Editing a nanobody against a bacterial carrier domain

The surface covered by this nanobody lay mostly on helices of its target, a bacterial carrier domain-containing protein, and extended onto neighbouring loops. It mixed leucine, valine and aromatic side chains with acidic glutamates and aspartates.

Target sequence: MDIQEKIRKFLCEYFIVEQNLDNDASFLESGIVDSTGVLELVLFAEETFGIQVDDHDVIPDNFDSVNQLAAYIARKQREATSESVSIQEHAISC

Starting nanobody: EVQLVESGGRLVRTGGSLRLSCAASGFISGMSFLGWFRQAPGKEREVVAAILVRRDSTWHADFVKGRFTISRDNAKNTVYLQMNSLKPEDTAVYYCAAVTRLSPSEFEYYWGQGTQVTVSS

Computed backbone of the complex, before any changes:
């Protein structure tokens, strides 16, 4: 399961989000994630992907959509290791 | 199970200082984060500051940065919020919270009952 698929699964299961959520849709504008939910996303990212999220990185550019969060996670994984990451794109349904 | 009791909220003047305490009974060292939230009349509850327990790092919301400091005392099982340079906009009920992840898709929140902070001009 690739990074975007894991993020979408978490959103579906925890935030009760429609399975057809656009990967570029804003979490805040869509009302999917509130201010508390941002900290929950940080915990999810750290525990699921084994990264450390710097508090300065908790900004909309990194945390406001599936694609932004996935790109952030991929960058942090590369910084933690030098191994290649394969990304597979799939439509996901809950 | 964790029980949280806030204390220290009261009336203070603009520019004043106040320290809130959150006494925990039960296990908090295994929590994912410990935090302070607030809710002003007519507004949604918002996070003020948090301790990310695993890394023992702190985070503060921009609207309180430089004025409020979260800390904890593990020996006393207590979380603190030091509030300086208080403004009328800081008037709210302040809540302590401890949060743990039960499963990949489930978080459990333990909340205190809240303590009222009122800042007068």
């Amino acid at each position: 399961m690739d990074i975007q698929e894991k993020i979408r699964k978490f959103l579906c299961e925890y935030f009760i989000v429609e399975q057809n959520l656009d990967n570029d849709a804003s979490f805040l504008e869509s009302g999917i994630v509130d201010s508390t939910g941002v900290l929950e996303l940080v915990l999810f990212a750290e525990e699921t992907f084994g990264i450390q999220v710097d508090d300065h990185d908790v900004i909309p550019d990194n945390f406001d959509s599936v694609n932004q969060l996935a790109a952030y996670i991929a960058r942090k994984q590369r910084e933690a290791t030098s191994e290649s990451v394969s990304i597979q794109e799939h439509a996901i349904s809950c | 199970e964790v029980q949280l009791v806030e204390s220290g909220g009261r009336l203070v003047r603009t520019g004043g200082s106040l320290r809130l305490s959150c006494a925990a009974s039960g296990f908090i060292s295994g929590m994912s984060f410990l935090g302070w939230f607030r809710q002003a009349p007519g507004k949604e509850r918002e996070v003020v500051a948090a301790i990310l327990v695993r890394r023992d790092s702190t985070w503060h919301a921009d609207f309180v940065k430089g004025r409020f400091t979260i800390s904890r005392d593990n020996a006393k099982n207590t979380v603190y919020l030091q509030m300086n340079s208080l403004k009328p906009e800081d008037t709210a009920v302040y809540y302590c919270a401890a949060v743990t992840r039960l499963s990949p898709s489930e978080f459990e929140y333990y909340w205190g009952q809240g303590t009222q902070v009122t800042v007068s001009s």

All structures and binding changes described here were predicted by computation, and none was observed in an experiment. Residues are numbered sequentially along each chain, without an antibody numbering scheme. Each design was made from the current lead, the best design up to that point, and compared with it.

1. The first design tried S32L/S105N, in the binder's CDR1 and CDR3 loops; binding to the target dropped, per the model. Two small serines became a greasy leucine and a larger polar asparagine. Neither the start nor the variant could be placed reliably on the target, so contacts offered no explanation.

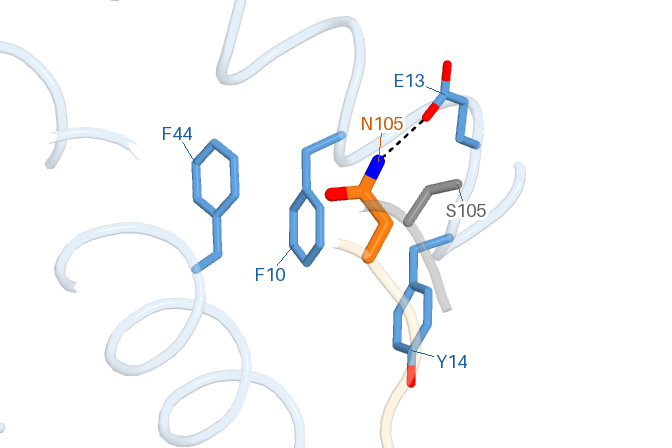
S105N beside target Phe10, Glu13, Tyr14 and Phe44, with the old side chain gray, the new one orange and target residues blue. Throughout, dashed lines are the polar contacts of just the one model drawn; some don't hold up in repeat predictions, and the text doesn't count them.

2. R101G/F107M, both in CDR3, was expected to weaken binding. The pair removed a positive charge and an aromatic ring, either of which might suit an acidic, partly oily surface. With the binder's position still uncertain, that remained conjecture, and the start was kept.

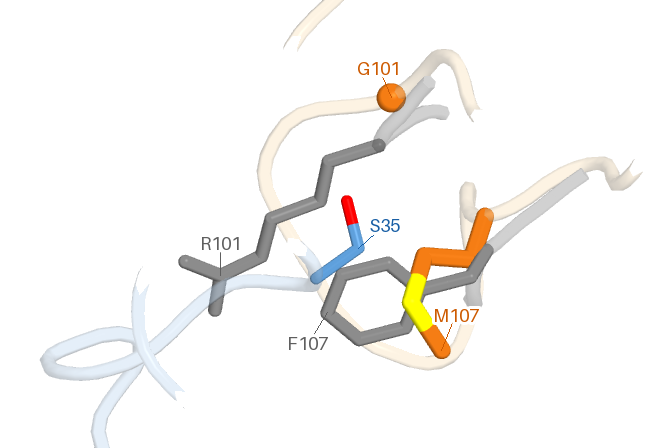
F107M and R101G with target Ser35, the old binder superimposed on the new pose.

3. Between the current lead and the R101Y/Y109N variant, the better predicted binder was the lead. CDR3 traded a charge for a ring at one position and lost a ring at another. No dependable binding geometry emerged to show which mattered.

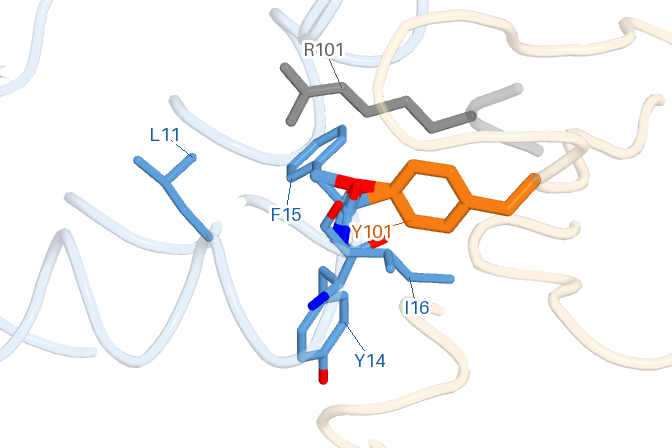
R101Y with target Leu11, Tyr14, Phe15 and Ile16, the old binder superimposed on the new pose.

4. With T58L/S105A applied to CDR2 and CDR3, predicted binding stayed about flat. Both edits exchanged a hydroxyl-bearing side chain for a nonpolar one. The binder's placement remained unsettled, and neither edit was carried forward.

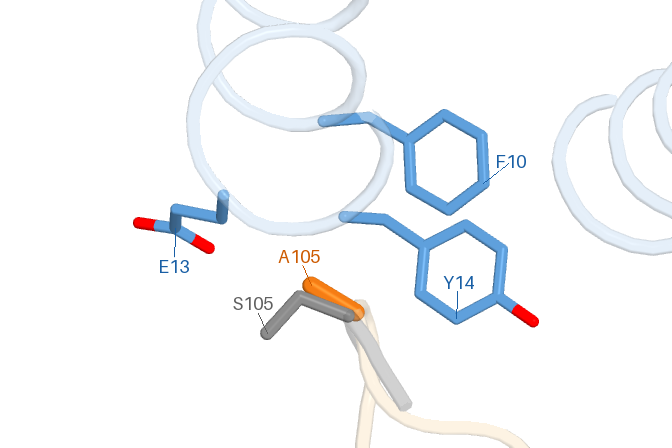
S105A beside target Phe10, Glu13 and Tyr14.

5. This design tried L52F/V53T/R55Y, all in CDR2; modelled binding rose. The binder now had a well-defined position. Its Phe52 rested on target Leu39, Val42 and Leu43, a hydrophobic helix face suited to a broad ring. Its Tyr55 lay against target Glu46, Ile51 and Gln52 and hydrogen-bonded to the backbone of target Gly50, while its Thr53 made no lasting contact. The rings were the likelier contributors, though this design could not separate the edits. All three were kept.

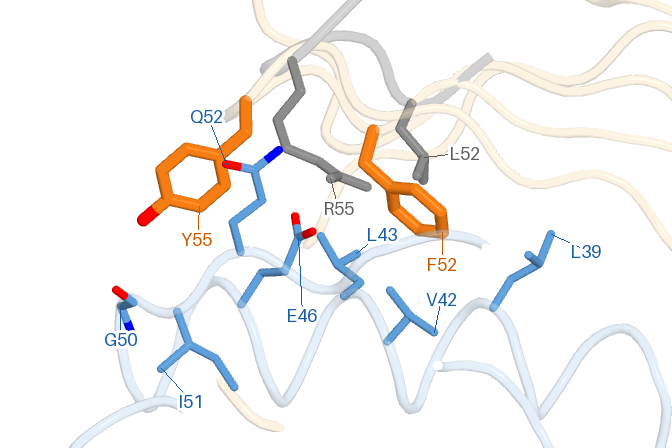
R55Y and L52F with target Leu39, Val42, Leu43, Glu46, Gly50, Ile51 and Gln52.

6. S32N/F33V, in CDR1, was expected to improve binding. Both positions still touched target Leu43, but binder residue 32 lost a hydrogen bond to target Glu47, and residue 33 left target Leu39. Elsewhere, binder Phe37 replaced Ala50 against that Leu39, binder Arg54 took over from Arg101 in a salt bridge to Glu47, and binder Trp59 reached target Val38. Binder Val47 left target Ser35. The smaller valine may have let the interface settle differently. Both edits joined the current lead.

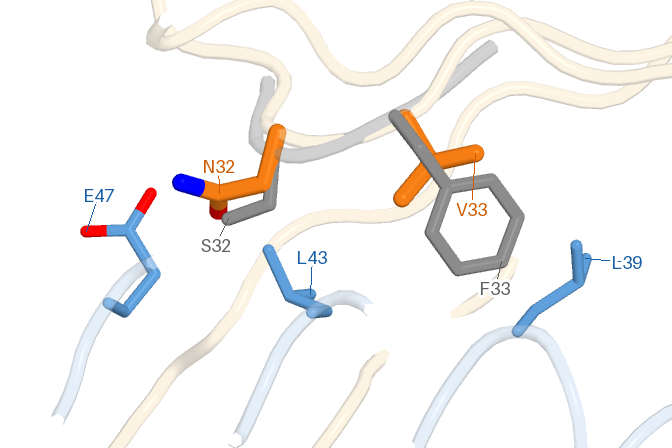
S32N and F33V with target Leu39, Leu43 and Glu47.

7. Of the current lead and its T58L variant, neither was predicted to be clearly the better binder. Threonine and leucine alike only grazed target Asp55, suggesting that this CDR2 side chain had little to do at the interface. Threonine stayed.

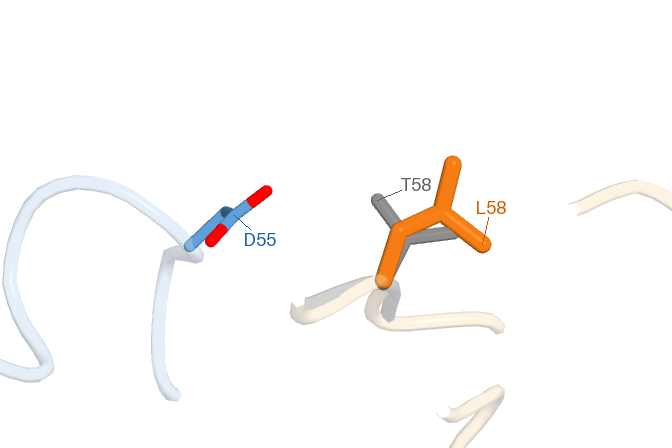
T58L beside target Asp55.

8. When S57M was applied to CDR2, predicted binding went up. Binder Ser57 had hydrogen-bonded to target Glu46, whereas the longer, flexible methionine lay against target Val53 and Asp55. That packing apparently outweighed losing the serine's bond, binder His60's hydrogen bonding to target Asp55, and binder Tyr55's packing against target Gly50. As a lone edit, S57M earned the credit and was retained.

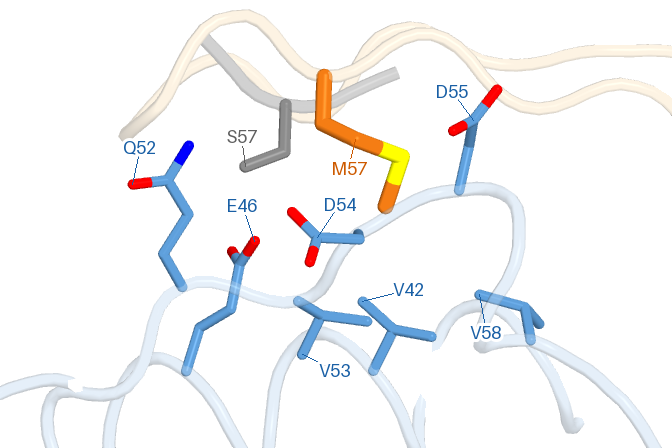
S57M among target Val42, Glu46, Gln52, Val53, Asp54, Asp55 and Val58.

9. Next came Y55N/S105A, in CDR2 and CDR3; binding dropped in the model. Binder Tyr55 had covered target Glu46, Ile51 and Gln52 and bonded to the Gly50 backbone, but the short asparagine merely brushed Glu46 and Gln52. Binder Ala105, lacking a hydroxyl, gave up a hydrogen bond to target Glu13 and leaned on target Phe10. Either loss could have outweighed a restored salt bridge from binder Arg101 to target Glu47. The pair was discarded.

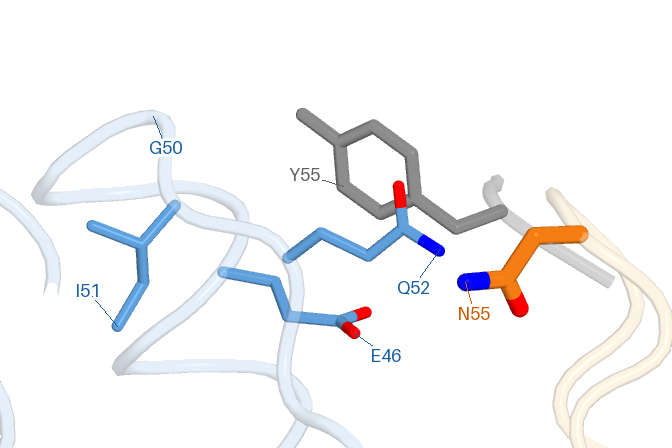
Y55N with target Glu46, Gly50, Ile51 and Gln52.

10. V33F/Y55R, which restored two starting residues, was expected to weaken binding. Locally it looked attractive: binder Phe33 regained target Leu39, and binder Arg55 replaced the tyrosine's contacts at target Gly50 and Ile51 with a salt bridge to target Glu46 and a hydrogen bond to the target's Val53 backbone. However, binder Phe37, Met57 and Trp59 lost their packing against target Leu39, Val53 and Val38, respectively. Added polar contacts seemingly did not repay the lost hydrophobic fit, and the current lead stood.

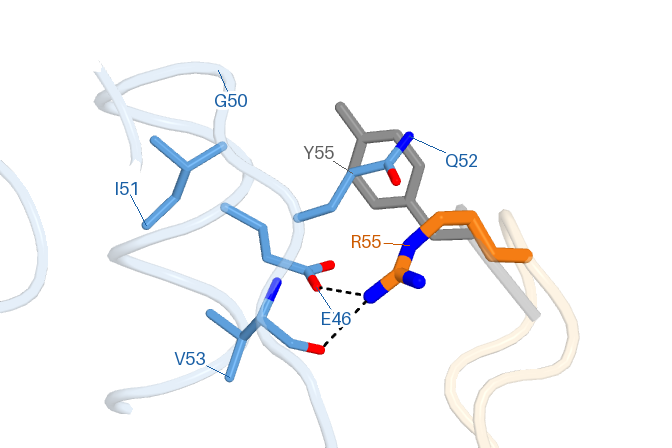
Y55R with target Glu46, Gly50, Ile51, Gln52 and Val53.

11. Between the current lead and the A50L variant, the model favored the lead for binding. In CDR2, alanine had scarcely reached target Leu39, while leucine pressed against it. Binder Val33 and Val99 also gained contact with Leu39, but the binder's framework residues Phe37 and Val47 lost theirs. The extra bulk probably displaced packing that already worked, and alanine was kept.

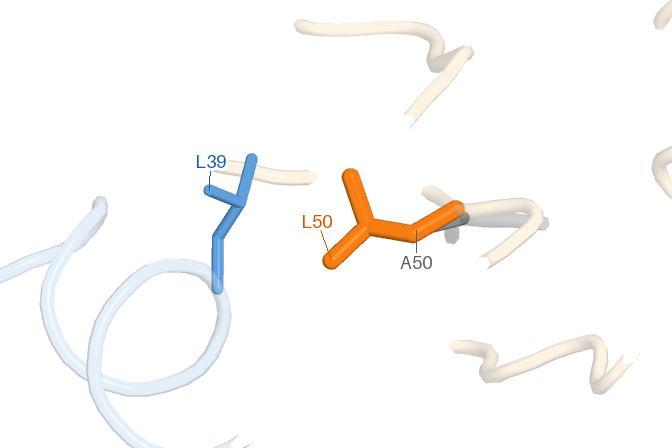
A50L beside target Leu39.

12. With F52L applied to CDR2, predicted binding went down sharply. The binder's phenylalanine had spanned target Leu39, Val42 and Leu43, whereas leucine reached only Val42. Binder Phe37 and Trp59 also came away from target Leu39 and Val38. This reversal isolated one edit from design 5 and suggested that hydrophobicity was not enough without the ring's breadth. Phenylalanine stayed.

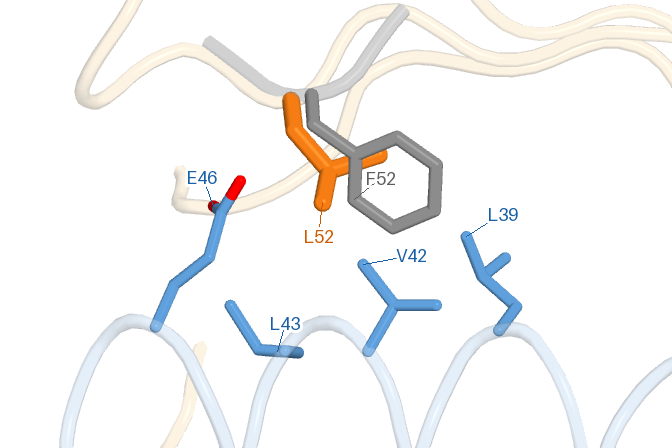
F52L with target Leu39, Val42, Leu43 and Glu46.

13. This design tried R54S/M57K in CDR2; modelled binding dropped steeply. Binder Arg54 had formed a salt bridge with target Glu47, but serine held no stable contact. Binder Lys57 still lay against target Val53, bonded to its backbone and paired with target Glu46, though it lost methionine's packing on target Asp55. One salt bridge apparently did not substitute for another, but the blame could not be divided between the edits. Neither was kept.

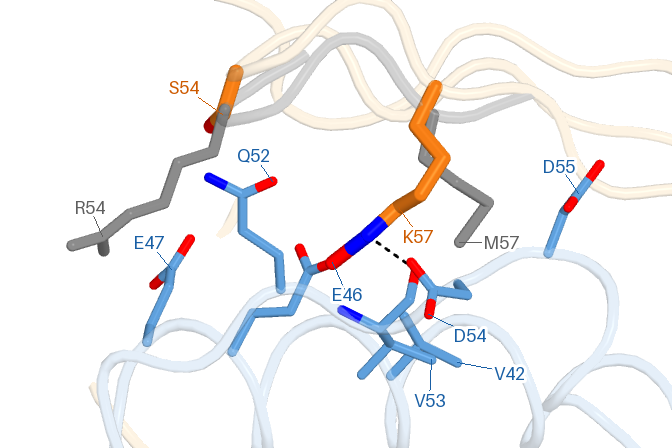
M57K and R54S with target residues including Glu46, Glu47, Val53 and Asp55.

14. N32D/W59E, in CDR1 and CDR2, was expected to weaken binding greatly. In the current lead, binder Asn32 touched target Leu43, and binder Trp59 covered target Val38 and Val58. The variant could no longer be placed with confidence and was dropped. Losing a large ring and bringing two negative charges toward an acidic surface were both plausible causes.

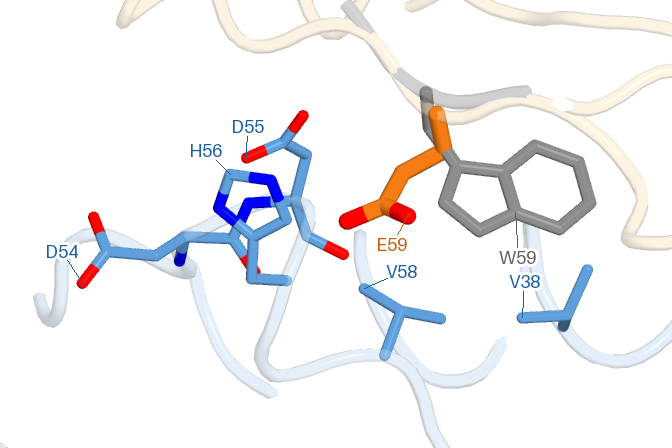
W59E with target Val38, Asp54, Asp55, His56 and Val58, the variant superimposed on the earlier design's pose.

15. Of the current lead and the R54K/T100R/R101Y/L102P variant, the better predicted binder was the variant. In CDR2, Lys54 preserved the salt bridge to target Glu47. In CDR3, Arg101 had touched that glutamate and hydrogen-bonded to target Thr48; tyrosine instead spread over target Leu43, Phe44 and Glu47. Binder Arg100 and Pro102, like their predecessors, made no persistent contact, though they may have altered charge or loop shape. The tyrosine's packing was a plausible gain, but R101Y was never tested alone and had been part of unsuccessful design 3, so context probably mattered. All four edits were carried forward.

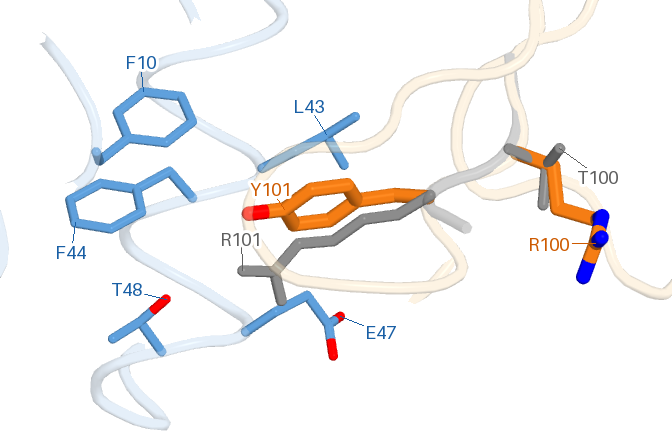
R101Y and T100R with target Phe10, Leu43, Phe44, Glu47 and Thr48.

16. When N32D/Y55F/W59L/F107D was applied across all three CDRs, predicted binding fell a long way. Binder Phe107 had nestled among target Phe10, Tyr14, Glu40 and Leu43, and binder Trp59 against target Val38, Leu39 and Val58. The edits removed both rings and binder Tyr55's hydroxyl, and added two acids. The resemblance to design 14 suggested lost packing and charge repulsion, but there was no trustworthy pose to check. The current lead stood.

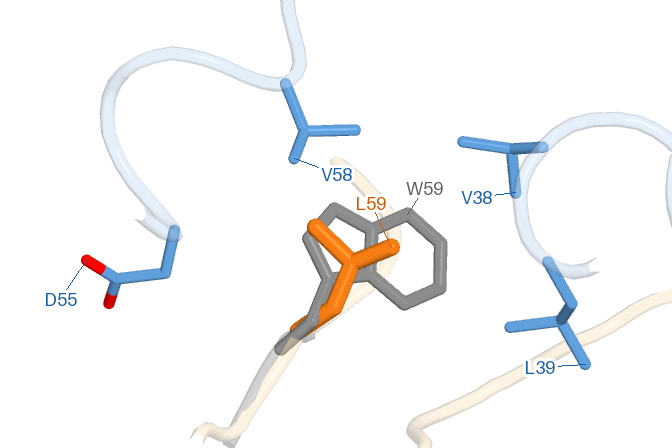
W59L with target Val38, Leu39, Asp55 and Val58, the variant superimposed on the earlier design's pose.

The best overall was design 15, predicted to bind far better than the start, with a confidently modelled interface. It carried S32N/F33V/L52F/V53T/R54K/R55Y/S57M/T100R/R101Y/L102P.

Final sequence: EVQLVESGGRLVRTGGSLRLSCAASGFISGMNVLGWFRQAPGKEREVVAAIFTKYDMTWHADFVKGRFTISRDNAKNTVYLQMNSLKPEDTAVYYCAAVRYPSPSEFEYYWGQGTQVTVSS

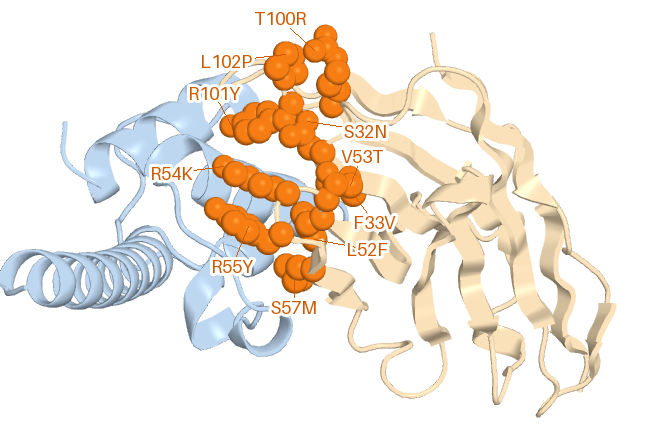
The whole final complex, with the target pale blue, the binder pale orange and side chains that differ from the start as orange spheres.

The predictions favored a binder that covered the target's hydrophobic helix face, Val38, Leu39, Val42 and Leu43, with aromatic rings. Binder Phe52 had the clearest support, joined in the modelled interface by Phe37, Trp59, Tyr101 and Phe107. Beside these, the binder did best with a small alanine at 50, methionine at 57 and, on the evidence of combined edits, Asn32, Val33 and Tyr55. Polar partners met the target's acids: a positive side chain at binder position 54 for Glu47, and the binder's Ser105 and Tyr109 for Glu13 and Glu40.

The predictions disfavored shrinking the binder's ring at 52 or crowding position 50. They also went against combinations that removed the rings at 55, 59 or 107, added acids facing this acidic surface, or gained salt bridges at the expense of hydrophobic packing.